# Shaping a nanobody against a HEPN domain protein

A surface crowded with carboxylates is a difficult one to bind, because charged groups that give up their water need new partners. This site on a HEPN domain-containing protein from Euryarchaeota posed that problem: its helices and adjoining loop mixed acidic side chains with arginines and nonpolar patches.

Target sequence: MGDEEILMEKAVRKLEAARTLCEHGFYGDAVSRAYYAMFFAARALLSRRNIYPKTHRGLISQFGLKFVKNGGFQKEIFDILLRAYEDREEADYGILSEIDQKEAIIIIKGALKFVEECKTFR

Starting nanobody sequence: EVQLVESGGGLVQPGGSLRLSCAASGFPISSGYMSWVRQAPGKGLEWIGRIGAFGFIRYNPSLQSLVTISRDNSKNTLYLQMNSLRAEDTATYYCARREPDGDGIYYWGQGTTVTVSS

Backbone model:
Amino acid sequence: MGDEEILMEKAVRKLEAARTLCEHGFYGDAVSRAYYAMFFAARALLSRRNIYPKTHRGLISQFGLKFVKNGGFQKEIFDILLRAYEDREEADYGILSEIDQKEAIIIIKGALKFVEECKTFR
Amino acid sequence: EVQLVESGGGLVQPGGSLRLSCAASGFPISSGYMSWVRQAPGKGLEWIGRIGAFGFIRYNPSLQSLVTISRDNSKNTLYLQMNSLRAEDTATYYCARREPDGDGIYYWGQGTTVTVSS
């Protein structure tokens, strides 16, 4: 099983975790898992180009450059990754606010679209 | 050196509007997370909203219809527009910064006081 298949398998598992957490009212955790679903799917695509970013911002930058600006991955779907990155930071490290159900649902639905576009992207 | 200086507070009549400013120095305002928070006399901190490094804005749902957050990167300044002000909006208003991927440490301004009174 190659790196891309392993990473995509991890992405699918993270998405299922996100849905389960959201169903139980753990919206911050749900958003964090949805972000990581997209993170692993993005890593799967980047591995095709032998690109292995060391940081979250590095991954976002390289994915945007290689697949959105220069490749045809939908920008609106890429923006879901960026929004989820911000929400994950707030959920994991912020102390001033909480992620609500509405935002968690938006991010999870967006993560589904992101992962599907990664699976079908050529 | 990180510094945040709020301004634009003062006395305003009920139903009025104010725009608060937060002048930032020592860092680009677009490089991290910027928040507005308020504290009414004798109360705890109430989060108003934040703008993230990529520009996505989130609001406290209970205040969302009353406030608008924006920033001007060329002036390195964060703004809070407040409309239809009521007596219960009387508070000290703070801006705060958090680094992305940091240890959760916030840098705070000194605050600007808004008084809503007839």

The structures and binding outcomes described here were all computed, not measured. Numbering runs sequentially along each chain, without an antibody scheme, and residues belong to the nanobody unless assigned to the target.

In the starting model, CDR2 lay against the helix bearing target E86, CDR3 reached target E89 and Y93, and framework residues gathered around target L96.

## 1. G52N

Once G52N was made, the predicted interaction was severely undermined. G52 in CDR2 had only grazed target E86, and the mutant could not be placed reliably. The loop may need glycine's small size or backbone freedom here.

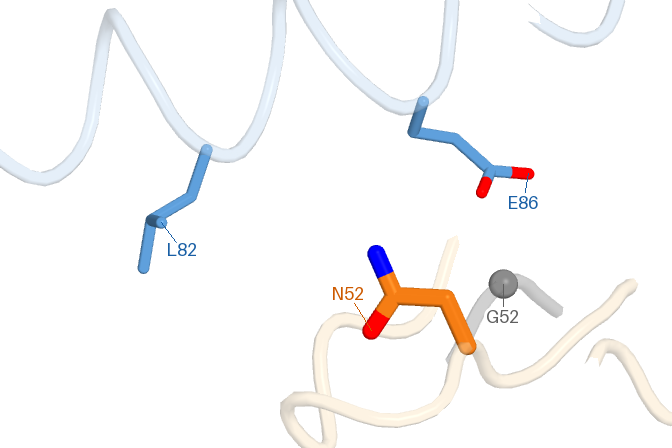
G52N beside target L82 and E86, with the old side chain gray, the new one orange and target residues blue. Dashes in these pictures mark polar contacts in a single prediction; only those that persist from model to model count as bonds in the text.

## 2. F54L

For F54L, the computed verdict was unfavorable. F54 in CDR2 had rested against target I60, L82, Y85 and E86. Leucine no longer reached target I60, and neighboring G55 lost its backbone hydrogen bond to target E86. The smaller side chain probably filled this largely nonpolar patch less completely.

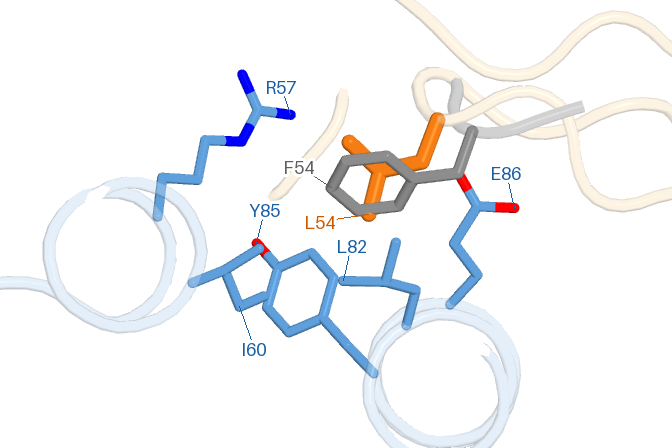
F54L among target R57, I60, L82, Y85 and E86.

## 3. F54N

Modelling F54N suggested much poorer binding. Asparagine added a hydrogen bond to target E86 but gave up target I60, L82 and Y85. The polar contact apparently could not repay the loss of buried nonpolar surface.

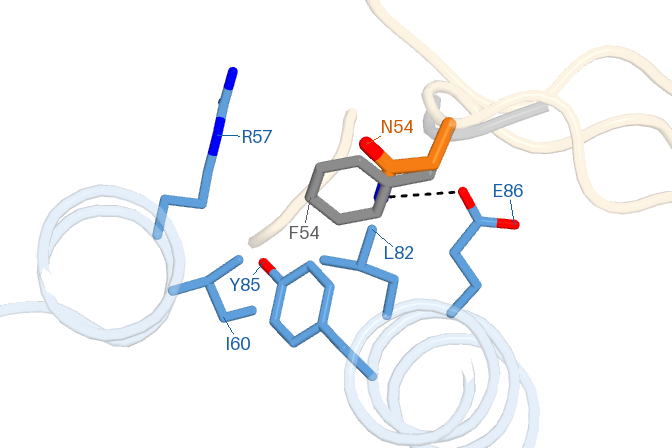
F54N among target R57, I60, L82, Y85 and E86.

## 4. Y33I

With Y33I in place, the predicted interaction was about as strong as before. The CDR1 tyrosine had leaned on target E86 and E89, whereas isoleucine scarcely reached the latter, implying that the ring contributed little. The mutation was not kept.

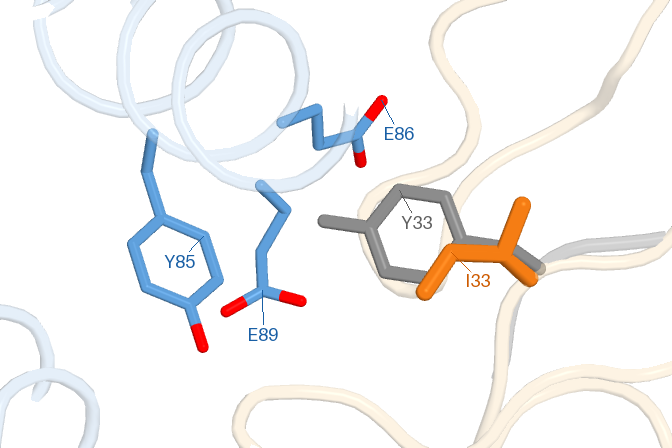
Y33I near target Y85, E86 and E89.

## 5. F56N and R98N

For F56N with R98N, the computed verdict was strongly unfavorable. F56 in CDR2 had covered target D79, L82, R83 and E86, while R98 in CDR3 had formed a salt bridge with target E89 and touched target Y93. No dependable pose emerged, and the damage could not be assigned to either mutation alone.

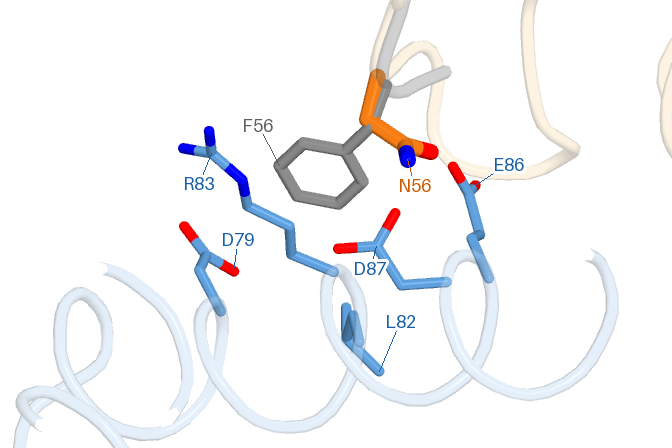
F56N, overlaid on the earlier design's pose, with target D79, L82, R83, E86 and D87.

## 6. R58I

Modelling R58I suggested essentially unchanged binding. This CDR2 position lost its salt bridge with target E103 but still touched that residue, and R98 gained a bridge to target E90. The charge at position 58 seemed dispensable, although the mutant was not adopted.

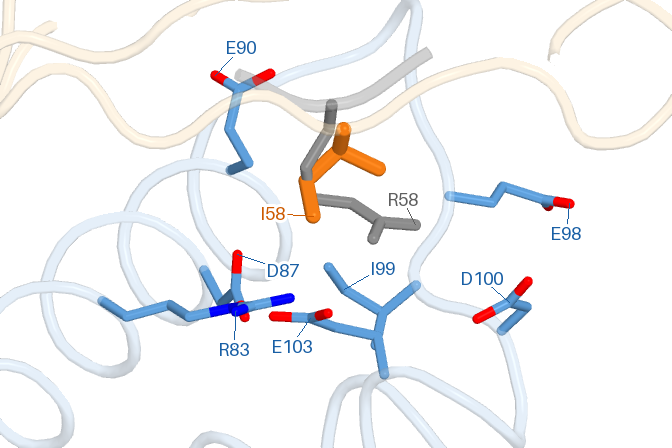
R58I with target R83, D87, E90 and E103 among its neighbors.

## 7. F54Q

Once F54Q was made, the predicted interaction weakened sharply. Of phenylalanine's partners, glutamine retained only target E86. Both amides had now fared worse than leucine, pointing to a need for hydrophobic bulk.

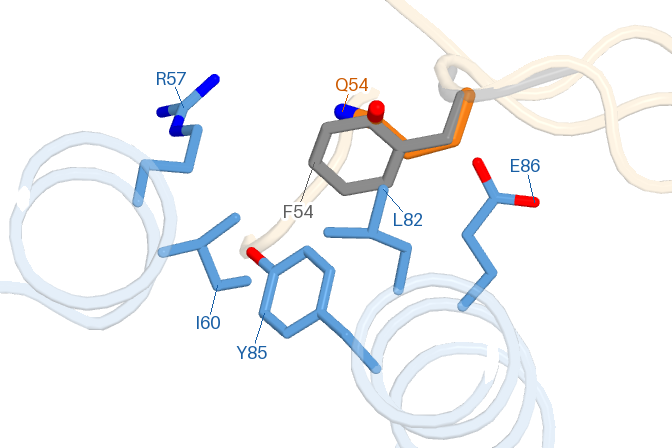
F54Q among target R57, I60, L82, Y85 and E86.

## 8. F56W

The computed verdict on F56W was unfavorable. Tryptophan met target D79, L82, R83 and E86, as phenylalanine had, and preserved the backbone hydrogen bond. The contacts did not explain the decline, though the larger ring may have fitted less comfortably.

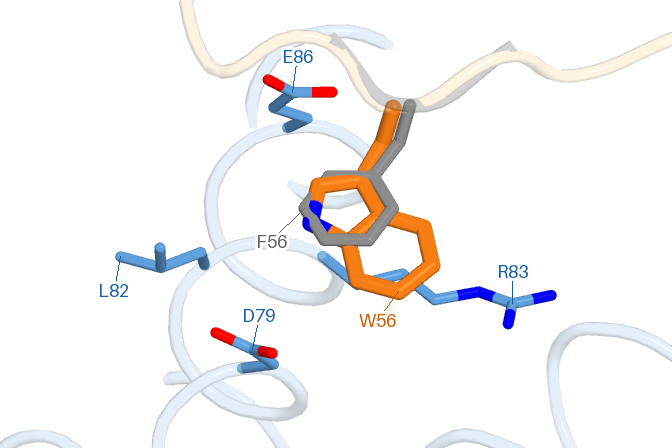
F56W against target D79, L82, R83 and E86.

## 9. R50D and F56W

Modelling R50D with F56W suggested much poorer binding. R50 in CDR2 had formed salt bridges with target E86, D87 and E90. Aspartate merely brushed target S97, and W56 lost target D79 and L82. Since F56W alone had cost less, placing a negative charge near the acidic cluster probably added to the harm.

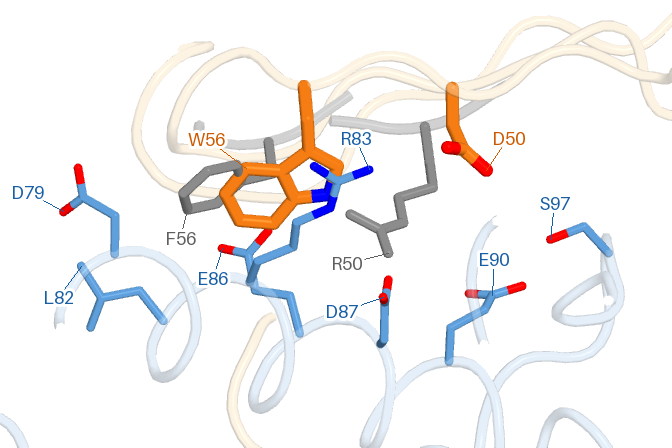
R50D and F56W with target D79, L82, R83, E86, D87, E90 and S97.

## 10. G104N

After G104N, the predicted interaction was preserved. Glycine at this CDR3 position had hardly touched target Y93, and asparagine only skimmed target Y93 and I95, forming no hydrogen bond. Glycine was retained.

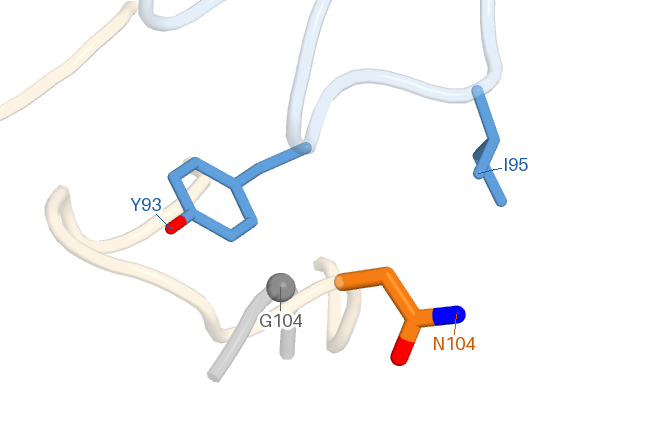
G104N beside target Y93 and I95.

## 11. E99I

For E99I, the computed verdict was strongly unfavorable. E99 in CDR3 had made only glancing contact with target E89, and isoleucine did little more with target R57. Yet the pose shifted, separating Y33 from target E86 and E89 and breaking the bridge from R50 to target E86. Glutamate may have supported the loop's shape. The starting sequence remained the best design so far.

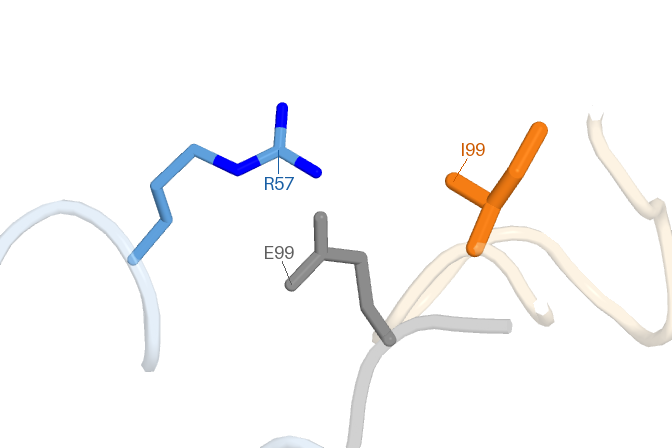
E99I near target R57, with the old binder overlaid on the new pose.

## 12. G104S

Modelling G104S suggested better binding. Serine formed a hydrogen bond to the backbone of target Y93, which neither glycine nor asparagine had done. Its short hydroxyl-bearing side chain plausibly offered a geometry that the amide lacked. This mutant became the best design so far.

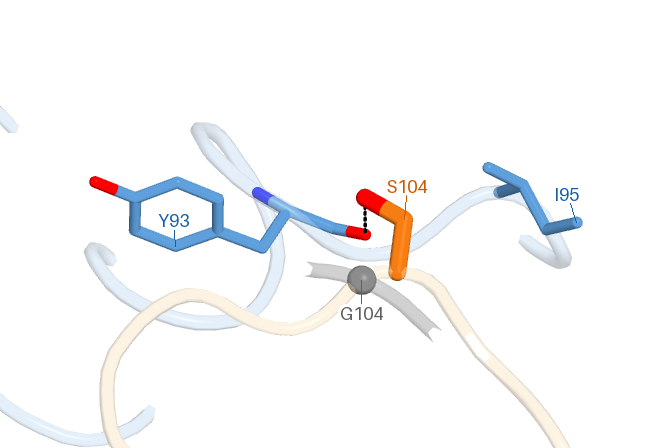
G104S beside target Y93 and I95.

## 13. Y33A

Once Y33A was added to the G104S design, the predicted interaction held about level. Alanine made no lasting target contact, and R50 lost its bridge to target E86 while gaining a hydrogen bond to target S97. The ring again seemed optional, but Y33 stayed.

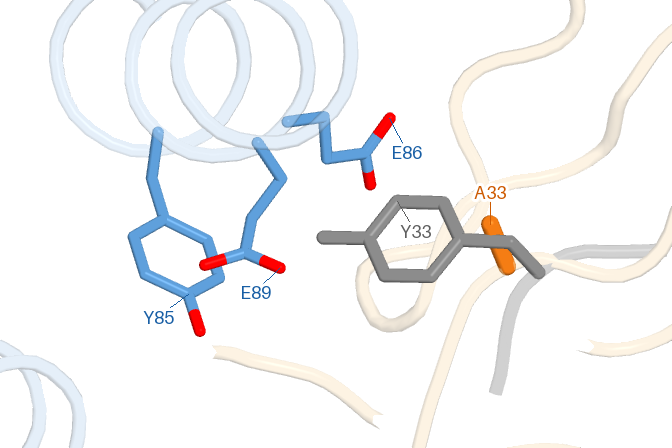
Y33A near target Y85, E86 and E89.

## 14. P100F

The computed verdict on P100F was neutral. Proline in CDR3 had scarcely met target E89, whereas phenylalanine lay against target R57, Y85, E86 and E89. However, F54 lost target R57 and I60, and G55 lost its backbone hydrogen bond. Gains and losses may have cancelled, and the mutation was dropped.

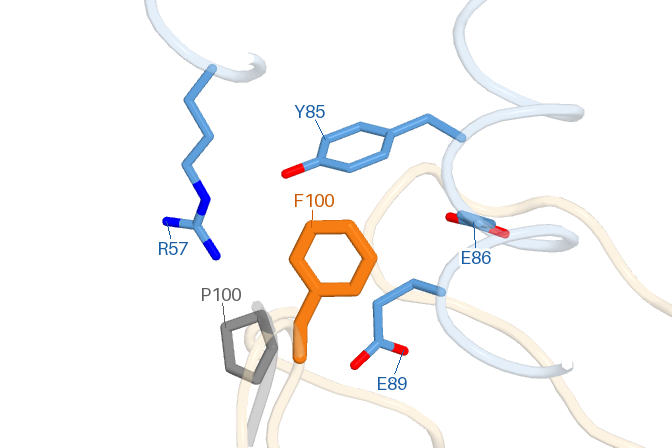
P100F among target R57, Y85, E86 and E89.

## 15. D103S

Modelling D103S suggested improved binding. Both side chains only grazed target Y93, so the gains appeared elsewhere in CDR3: D101 formed a salt bridge with target R57, and the G102 backbone bonded to target E89. Removing a negative charge perhaps let the loop settle against this acidic surface. D103S was carried forward with G104S.

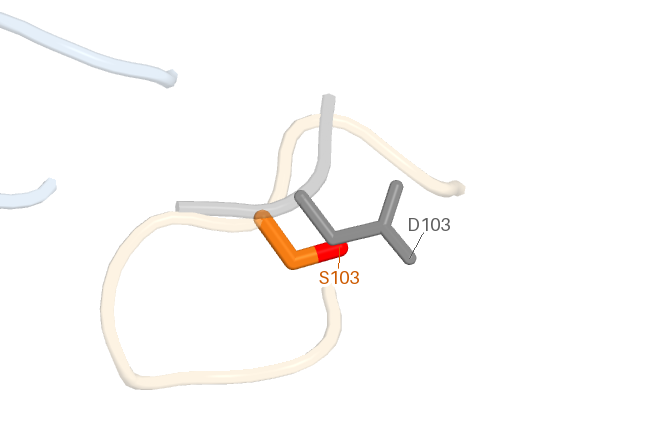
D103S, with no target residue close enough to be drawn.

## 16. A53P

With A53P made, the predicted interaction was strengthened. Proline exchanged alanine's backbone hydrogen bond to target E86 for packing against that residue, and R58 gained packing against target E90. The ring may have steadied CDR2. A53P joined the best design so far.

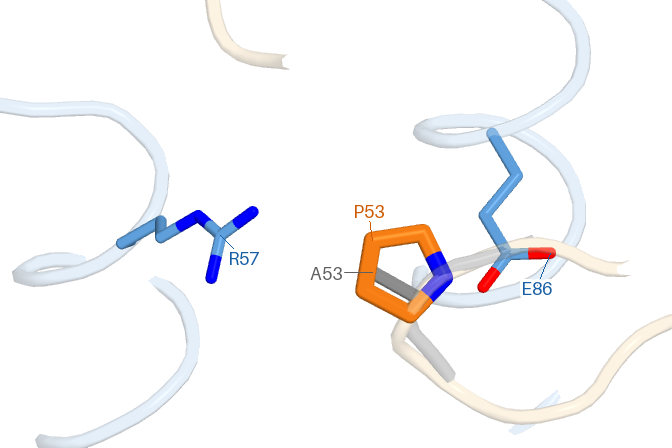
A53P beside target R57 and E86.

## 17. P53I and R58N

For P53I with R58N, the computed verdict was favorable. Isoleucine reached target R57 and Y85 and restored the backbone hydrogen bond to target E86, which proline could not donate. R58 had engaged target E90, E98, I99 and E103, whereas asparagine only brushed target D87 and E103. Meanwhile, R50 lost its bridges to target E86 and D87 and bonded to target S97. Better packing at position 53 was a plausible explanation, but neither mutation was tested alone. Both were kept.

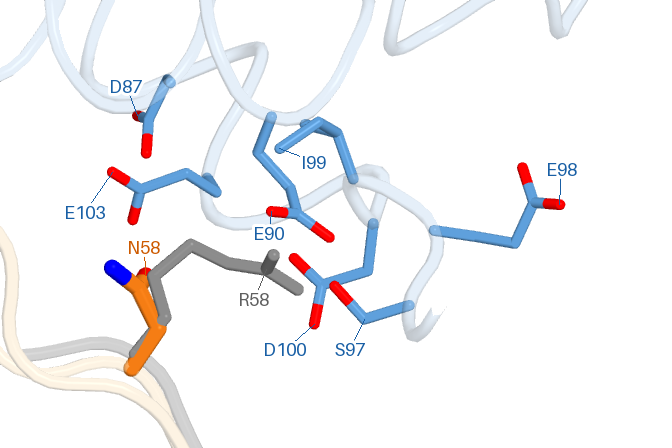
R58N with target D87, E90, S97, E98, I99, D100 and E103.

## What this target wants from a binder

The best design overall carried A53I, R58N, D103S and G104S. Its interface was modelled with confidence, and its predicted binding was far better than that of the start.

Final sequence: EVQLVESGGGLVQPGGSLRLSCAASGFPISSGYMSWVRQAPGKGLEWIGRIGIFGFINYNPSLQSLVTISRDNSKNTLYLQMNSLRAEDTATYYCARREPDGSSIYYWGQGTTVTVSS

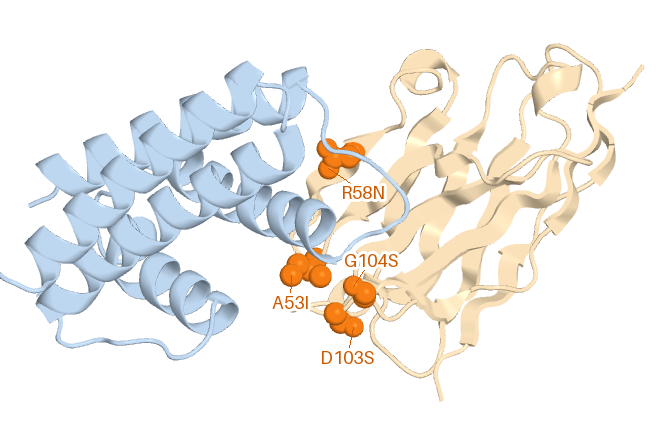
The final complex, with the target pale blue, the nanobody pale orange and side chains differing from the start as orange spheres.

The predictions favored phenylalanine at positions 54 and 56, around target L82, and glycine at 52, within a loop offering backbone hydrogen bonds to target E86. Position 53 did well with proline, and better with isoleucine accompanied by N58. R50 and R98 supplied positive partners for target E90, while V37, W47, Y106 and W108 surrounded target L96, although none of these was varied alone.

In CDR3, the predictions favored serine at 104 to reach the backbone of target Y93, serine over aspartate at 103, and retention of E99. Positions 33, 58 and 100 tolerated the substitutions tried. The models argued against amides or leucine at 54, tryptophan at 56, asparagine at 52, isoleucine at 99 and, probably, a negative charge at 50.